Scientist: The target is a pyridoxamine 5'-phosphate oxidase from Chloroflexota: MNDNPRLQTERNIWLATTRPNGKPHLIPIWFVWVEERFYICTGGDSVKVKNLMANPRASVALEDGNRPLIAECTVRFVEKPFPEAVVQTFIDKFDWDIRNDSSYGALVELAPEKWLSWQSG

The starting binder is a nanobody: QVKLEESGGGLVQAGGSLRLSCAASERLAPQNSVAWFRQAPGAEREFVAVILWADGKTYYADSVKGRFTISRDNAKVTVYLQMNNLKREDTAVYFCAVDDLDIYSSSEEDYIYWGQGTQVTVSS

Co-folded model of the target and the binder:
Amino acid sequence: MNDNPRLQTERNIWLATTRPNGKPHLIPIWFVWVEERFYICTGGDSVKVKNLMANPRASVALEDGNRPLIAECTVRFVEKPFPEAVVQTFIDKFDWDIRNDSSYGALVELAPEKWLSWQSG
Amino acid sequence: QVKLEESGGGLVQAGGSLRLSCAASERLAPQNSVAWFRQAPGAEREFVAVILWADGKTYYADSVKGRFTISRDNAKVTVYLQMNNLKREDTAVYFCAVDDLDIYSSSEEDYIYWGQGTQVTVSS
């Protein structure tokens, strides 16, 4: 659906999650866009993973607020073995084979349910 | 699991210098950053400096900018904190930490691996 080239070329999303007590958490993180899903690779004990385990809803945004590209997403945790296309895209984009980092174990898929984006005319 | 070992702390006179080291037990991922935090007695742990592992960019707390320099040795998987012109208010336990793949953060909650800390004491 969304084929904006920024999804392939930009390195970061801002990821918004909700703590169990309702306090928001907002951090930047590398992502890849594969088969109409965002993927991030992050620490399994991180605040964002704990938040998503309790509430699997997130919002993501690219960095330029003058050209907003925002998605409201549902989240799932990807089981090993990781999809080859996702692994290859992390290698291509970041020179990072996420399979090699046993200290980090969570691959998170964020599926867009609602997009908010516009361009000024 | 990454284990971190700090060294280089000690007693130094005001105006002096120390160099802290933080050695990691295994390679770090490109998205990692490595930070120094410090904690004075009775205070909350506060951010000091961070280095991004992929490109070596550095960021500093305002209170140390111009006096402290963070650097890295990729081959040794080691991060350094060069502390110059030390002041009494720099007295603290200094901790190194590796983030949870959030590019970087000044908030300690976004760091998942921590060293044991090394004491720095600045005497007048």

Where do they meet?

Colleague: All structures and binding effects here are computed, not measured. Numbering runs sequentially along each chain, without an antibody scheme. The binder's CDR1 loop lies against the target's aromatic Trp30, Trp96 and Tyr104, while CDR3 reaches target Arg19, His25 and Lys48.

Scientist: Does Pro30Asn with Leu101Val enhance binding?

Colleague: No, predicted binding falls sharply. Binder Pro30 rests against target Trp30 and Trp96, while binder Leu101 has no steady partner. The variant cannot be placed reliably, so losing the proline's fit against those rings is only a possible cause.

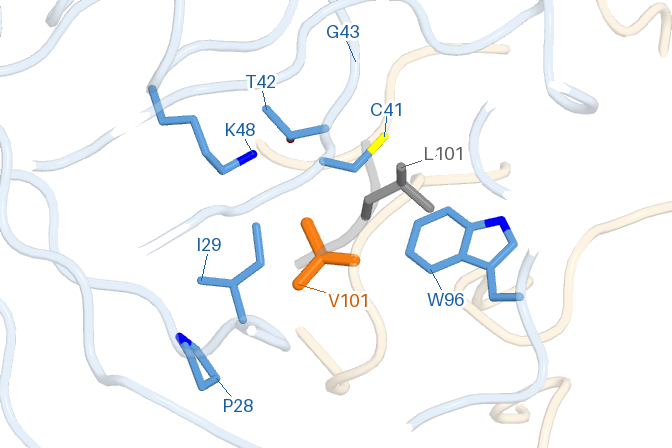
Leu101Val is overlaid on the earlier pose, with the old side chain gray, the new one orange and target residues, including Pro28, Ile29 and Lys48, blue. Throughout, dashed lines are the polar contacts of just the one model drawn; the text goes by what most predictions agree on, which may be fewer bonds.

Scientist: True or false: Ile103Leu with Asp110Thr would boost affinity.

Colleague: False; predicted affinity goes down. Leucine extends position 103's contact from target Pro28 to Ile29 and Trp30, but threonine loses the aspartate's hydrogen bond to target His25. That loss may outweigh the added packing.

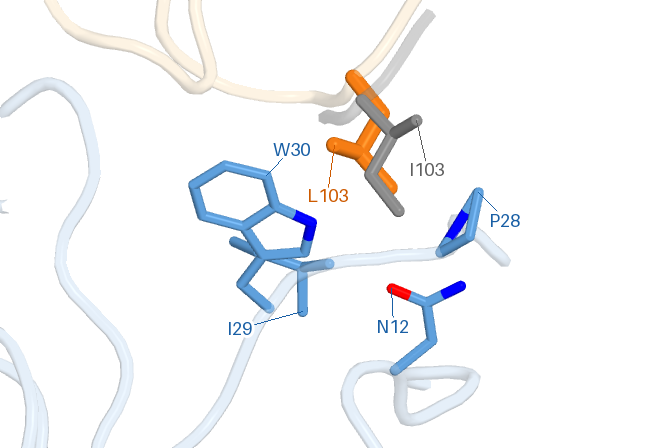
Ile103Leu is shown with target Pro28, Ile29 and Trp30.

Scientist: True or false: with Asp110Glu, the nanobody no longer binds as well.

Colleague: False; it is predicted to bind better. Both acids hydrogen-bond to target His25, and the longer glutamate may reach it more comfortably. This variant replaces the start as the reference, the best design so far, on which new mutations are made.

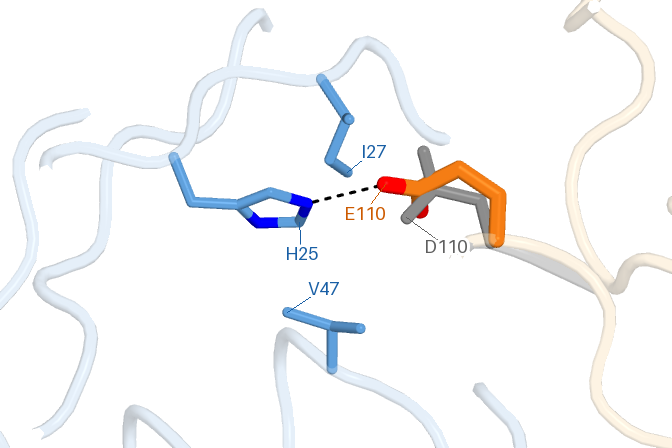
Asp110Glu is shown with target His25, Ile27 and Val47.

Scientist: Does the Tyr113Ser variant hold on more tightly?

Colleague: Seemingly not; its modelled grip stays similar, and the reference stands. The CDR3 tyrosine lies against target Ser103 and hydrogen-bonds to its backbone. Serine does neither, which suggests those contacts contribute little.

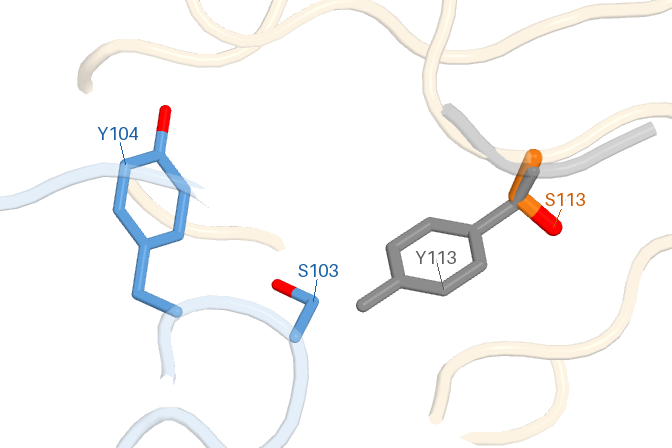
Tyr113Ser is shown with target Ser103 and Tyr104.

Scientist: Does Leu28Tyr with Gln31Arg, both in CDR1, enhance binding?

Colleague: No, it reduces predicted binding. Neither residue at binder position 28 has a steady contact. Binder Gln31 hydrogen-bonds to the backbones of target Trp30 and Cys41. Arginine still touches both target tryptophans and adds Thr42, but keeps only the Cys41 bond. Glutamine's amide, both donor and acceptor, may suit this backbone better.

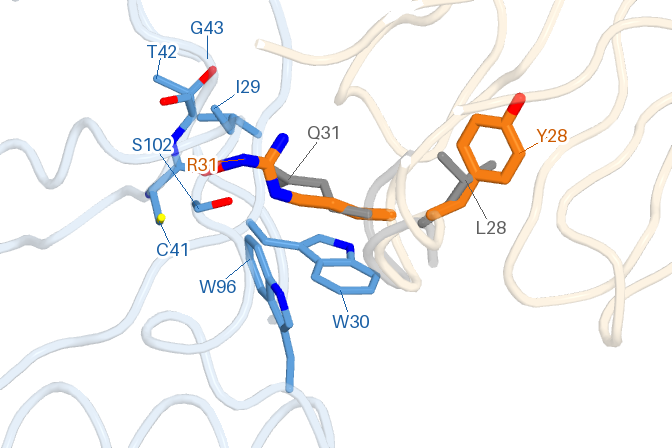
Gln31Arg and Leu28Tyr are shown with target Trp30, Cys41, Thr42 and Trp96.

Scientist: True or false: Asn32Thr with Ile103Asp would boost affinity.

Colleague: True, computed affinity goes up, and both join the reference. Binder Asn32 only grazes target Ser103, whereas threonine hydrogen-bonds to target Tyr104. Aspartate gives up most of isoleucine's contact with target Pro28, so that spot seems not to need a greasy side chain. Elsewhere, binder Glu26 gains a bond to target Ser103, and binder Ala54 leaves target Trp30. This round alone cannot divide the credit.

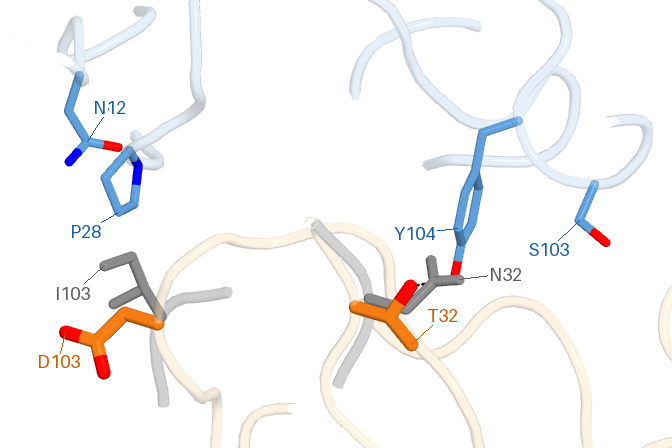
Asn32Thr and Ile103Asp are shown with target Pro28, Ser103 and Tyr104.

Scientist: True or false: with Glu109Tyr, the nanobody no longer binds as well as the reference.

Colleague: True, it is predicted to bind far less well. This CDR3 glutamate forms a salt bridge with target Arg19 and leans on Val47. Neutral tyrosine loses the bridge and only brushes the valine, so the charge pair probably matters.

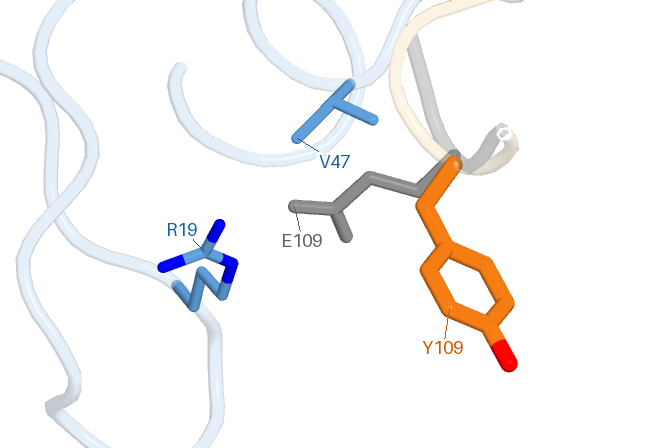
Glu109Tyr is shown with target Arg19 and Val47.

Scientist: Does reverting two positions, with Thr32Asn and Glu110Asp, tighten its hold?

Colleague: Seemingly not; the predicted grip stays similar, so the reference keeps Thr32 and Glu110. Asparagine loses the bond to target Tyr104, while aspartate still bonds to target His25. The pose shifts, and the backbone of binder Asp100 gains bonds to target Thr42 and Gly43, perhaps compensating. This variant differs from the start only by Ile103Asp, which suggests that mutation helps by itself.

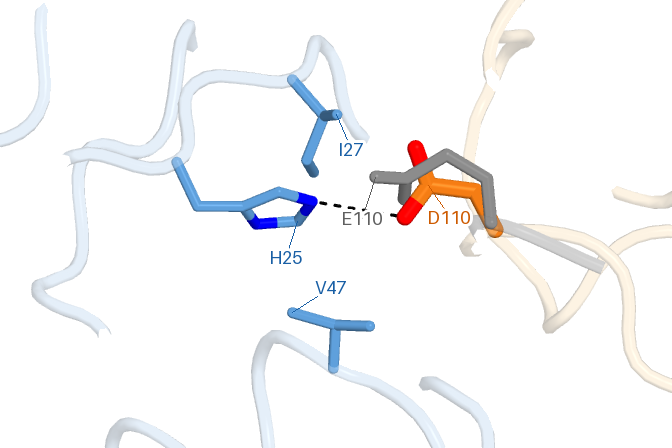
Glu110Asp is shown with target His25, Ile27 and Val47.

Scientist: Does Glu26Tyr with Ala29His enhance binding?

Colleague: No, it reduces computed binding. In CDR1, tyrosine loses the glutamate's hydrogen bonds to target Ser102 and Ser103. Histidine touches target Trp96, Asp101 and Tyr104, just as alanine does. Either the lost bonds or the added bulk could be responsible.

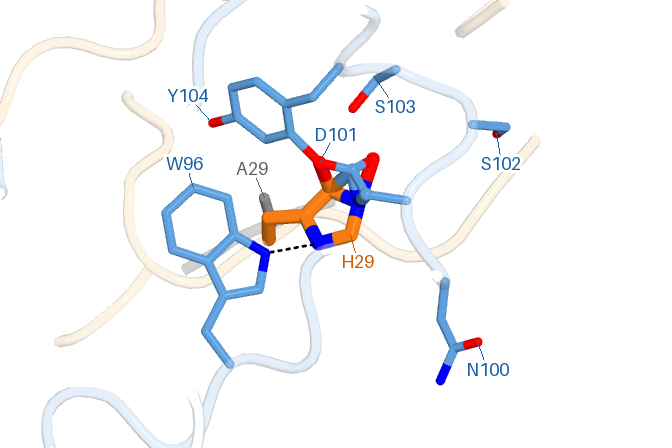
Ala29His is shown with target Trp96, Asp101 and Tyr104.

Scientist: True or false: Glu26Lys with Leu101Ile would boost affinity.

Colleague: False; predicted affinity stays level, and neither is kept. Isoleucine rests on target Ile27, as leucine now does. Lysine loses both bonds to the target serines, though binder Asp102 gains a backbone bond to target Pro28 and binder Ala54 returns to target Trp30. The serine bonds look dispensable, which casts suspicion on the previous round's histidine.

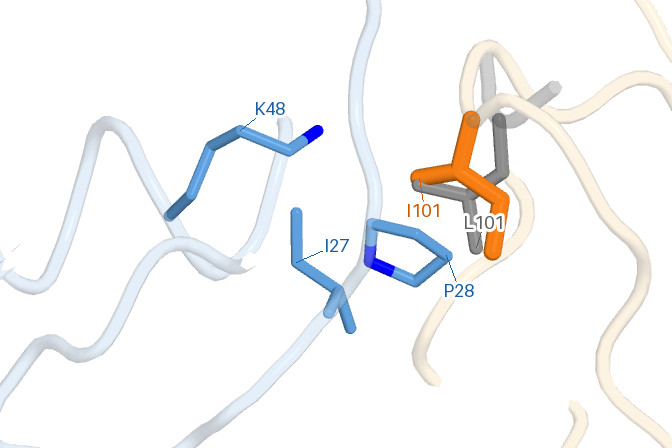
Leu101Ile is shown with target Ile27, Pro28 and Lys48.

Scientist: True or false: with Glu26Ser and Pro30Arg, binding falls short of the reference.

Colleague: True, far short in the predictions. Serine keeps a bond to target Ser102. Arginine retains proline's contact with target Trp30, but trades Trp96 for Asp95 and a bond to the Phe94 backbone. Since binder position 26 tolerates lysine, losing the compact, rigid proline is the likelier cause.

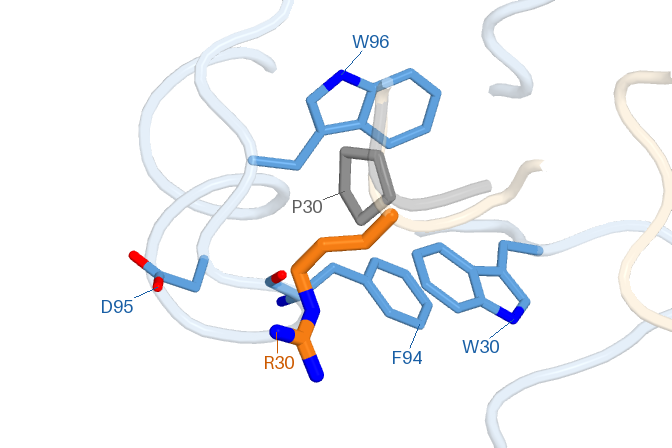
Pro30Arg is shown with target Trp30, Phe94, Asp95 and Trp96.

Scientist: Does the variant with Thr32Met and Ile112Arg hold on more tightly?

Colleague: Seemingly not; its modelled grip loosens greatly. In the reference, Thr32 bonds to target Tyr104, and Ile112 in CDR3 sits against target Asp45 and Ser46. Both replacements are longer and might crowd the site, but there is no trustworthy pose to show what happens.

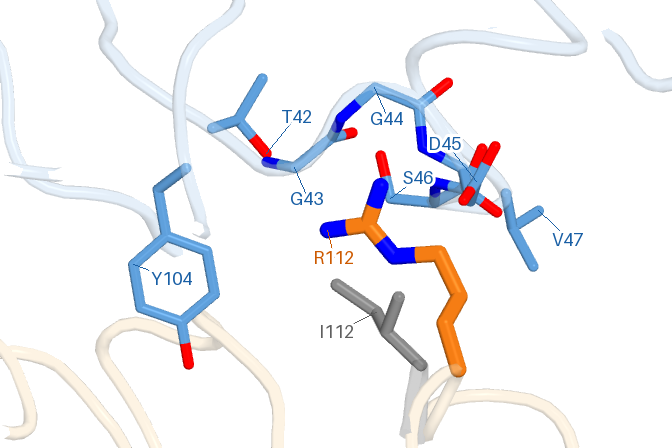
Ile112Arg is overlaid on the earlier pose, with target Asp45, Ser46 and Tyr104.

Scientist: Does Asp99Ser with Ile112Leu enhance binding?

Colleague: Yes, it enhances predicted binding, and both CDR3 mutations enter the reference. The backbone bond from binder position 99 to target Tyr104 fades to a light touch, and leucine keeps target Ser46 but leaves Asp45. These thinner contacts do not explain the gain, and neither mutation is tested alone.

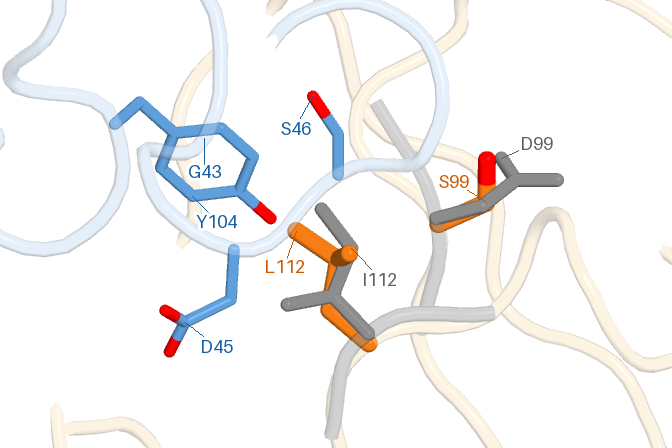
Ile112Leu and Asp99Ser are shown with target Asp45, Ser46 and Tyr104.

Scientist: True or false: Asp102Asn would boost affinity.

Colleague: False; computed affinity stays level, and aspartate remains. Both side chains lie against target Trp30, but only aspartate hydrogen-bonds to it. That bond may be worth little, or be offset by binder Glu26 regaining its bond to target Ser102.

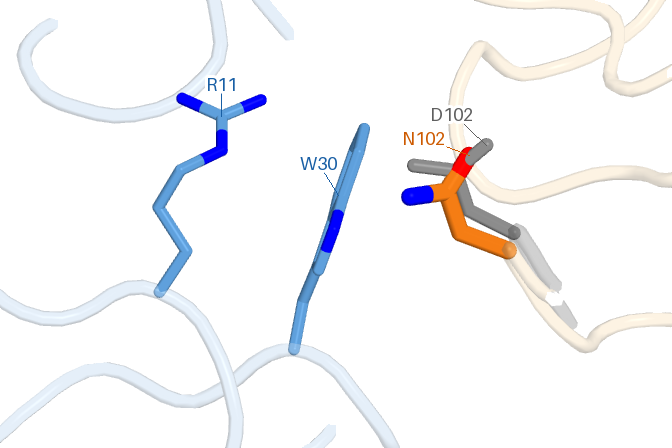
Asp102Asn is shown with target Arg11 and Trp30.

Scientist: True or false: with Leu52Arg, the nanobody no longer binds as well.

Colleague: False; it is expected to bind about as well, and the reference is unchanged. Neither side chain at this CDR2 position steadily engages the target, which probably explains the tolerance.

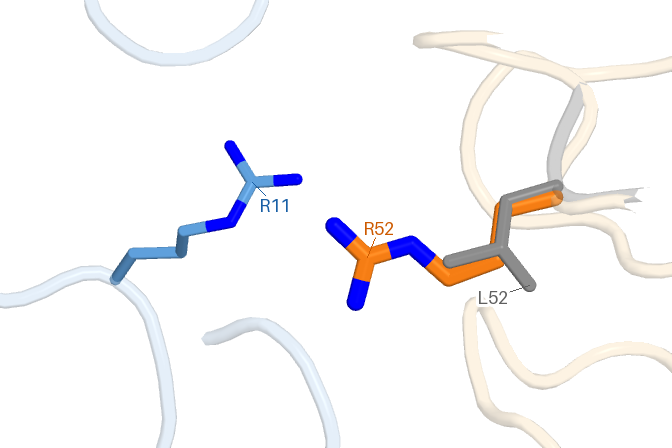
Leu52Arg is shown with target Arg11.

Scientist: Does the variant with Arg27Glu and Asp100Phe hold on more tightly?

Colleague: Seemingly not; its predicted grip is far looser. Binder Arg27 forms a salt bridge with target Asp101, which glutamate cannot do. Binder Asp100 pairs with target Lys48, bonds to Thr42 and the Gly43 backbone, and touches Tyr104. Phenylalanine instead meets target Trp30 and Trp96 in a different pose. Aromatic packing apparently cannot make up for the combined polar losses.

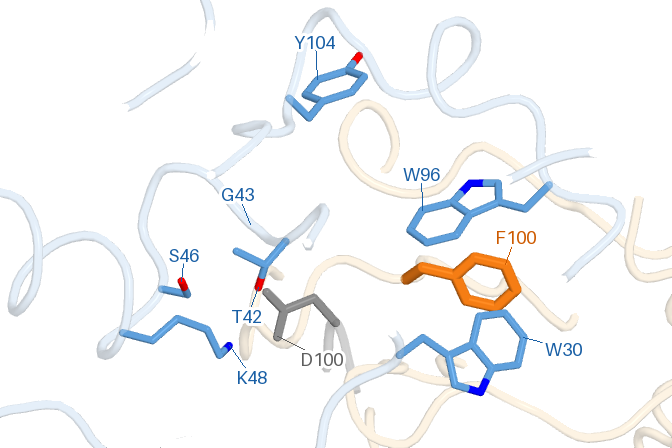
Asp100Phe is shown with target Trp30, Thr42, Gly43, Lys48 and Trp96.

Scientist: Which design comes out best overall?

Colleague: The one carrying Asn32Thr, Asp99Ser, Ile103Asp, Asp110Glu and Ile112Leu. It has a confidently modelled interface and is predicted to bind far better than the start: QVKLEESGGGLVQAGGSLRLSCAASERLAPQTSVAWFRQAPGAEREFVAVILWADGKTYYADSVKGRFTISRDNAKVTVYLQMNNLKREDTAVYFCAVSDLDDYSSSEEEYLYWGQGTQVTVSS

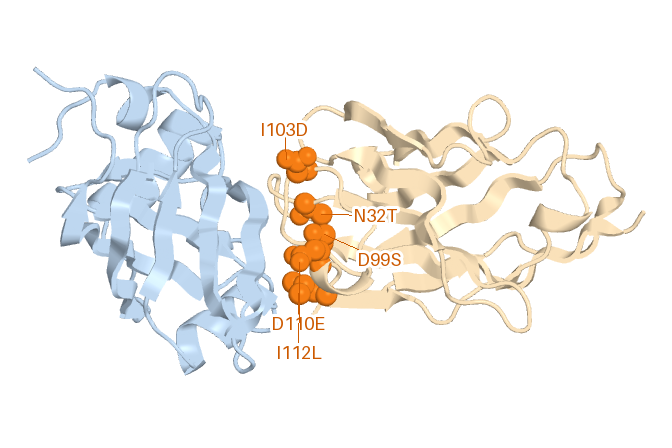
The whole final complex shows the target in pale blue and the binder in pale orange, with side chains that differ from the start as orange spheres.

Scientist: So what does this target want from a binder?

Colleague: In CDR1, the predictions favor compact Ala29 and Pro30 against the target's aromatic patch, and the Gln31 amide for bonding to its backbone. They also favor complementary charges: binder Glu109 for target Arg19, binder Asp100 for target Lys48, and binder Arg27 for target Asp101. Of these binder positions, only 109 is tested alone, so the others are less certain.

Elsewhere in CDR3, they favor aspartate at 103, an acid at 110 that can bond to target His25, and Ser99 together with Leu112. Binder positions 52, 102 and 113 tolerate the substitutions tried.

The predictions argue against swapping the salt-bridging acids for aromatics and, on the evidence of paired mutations, against larger side chains at binder positions 29 to 32 or arginine at 112. Here they favor matching charge and size over simply adding contacts.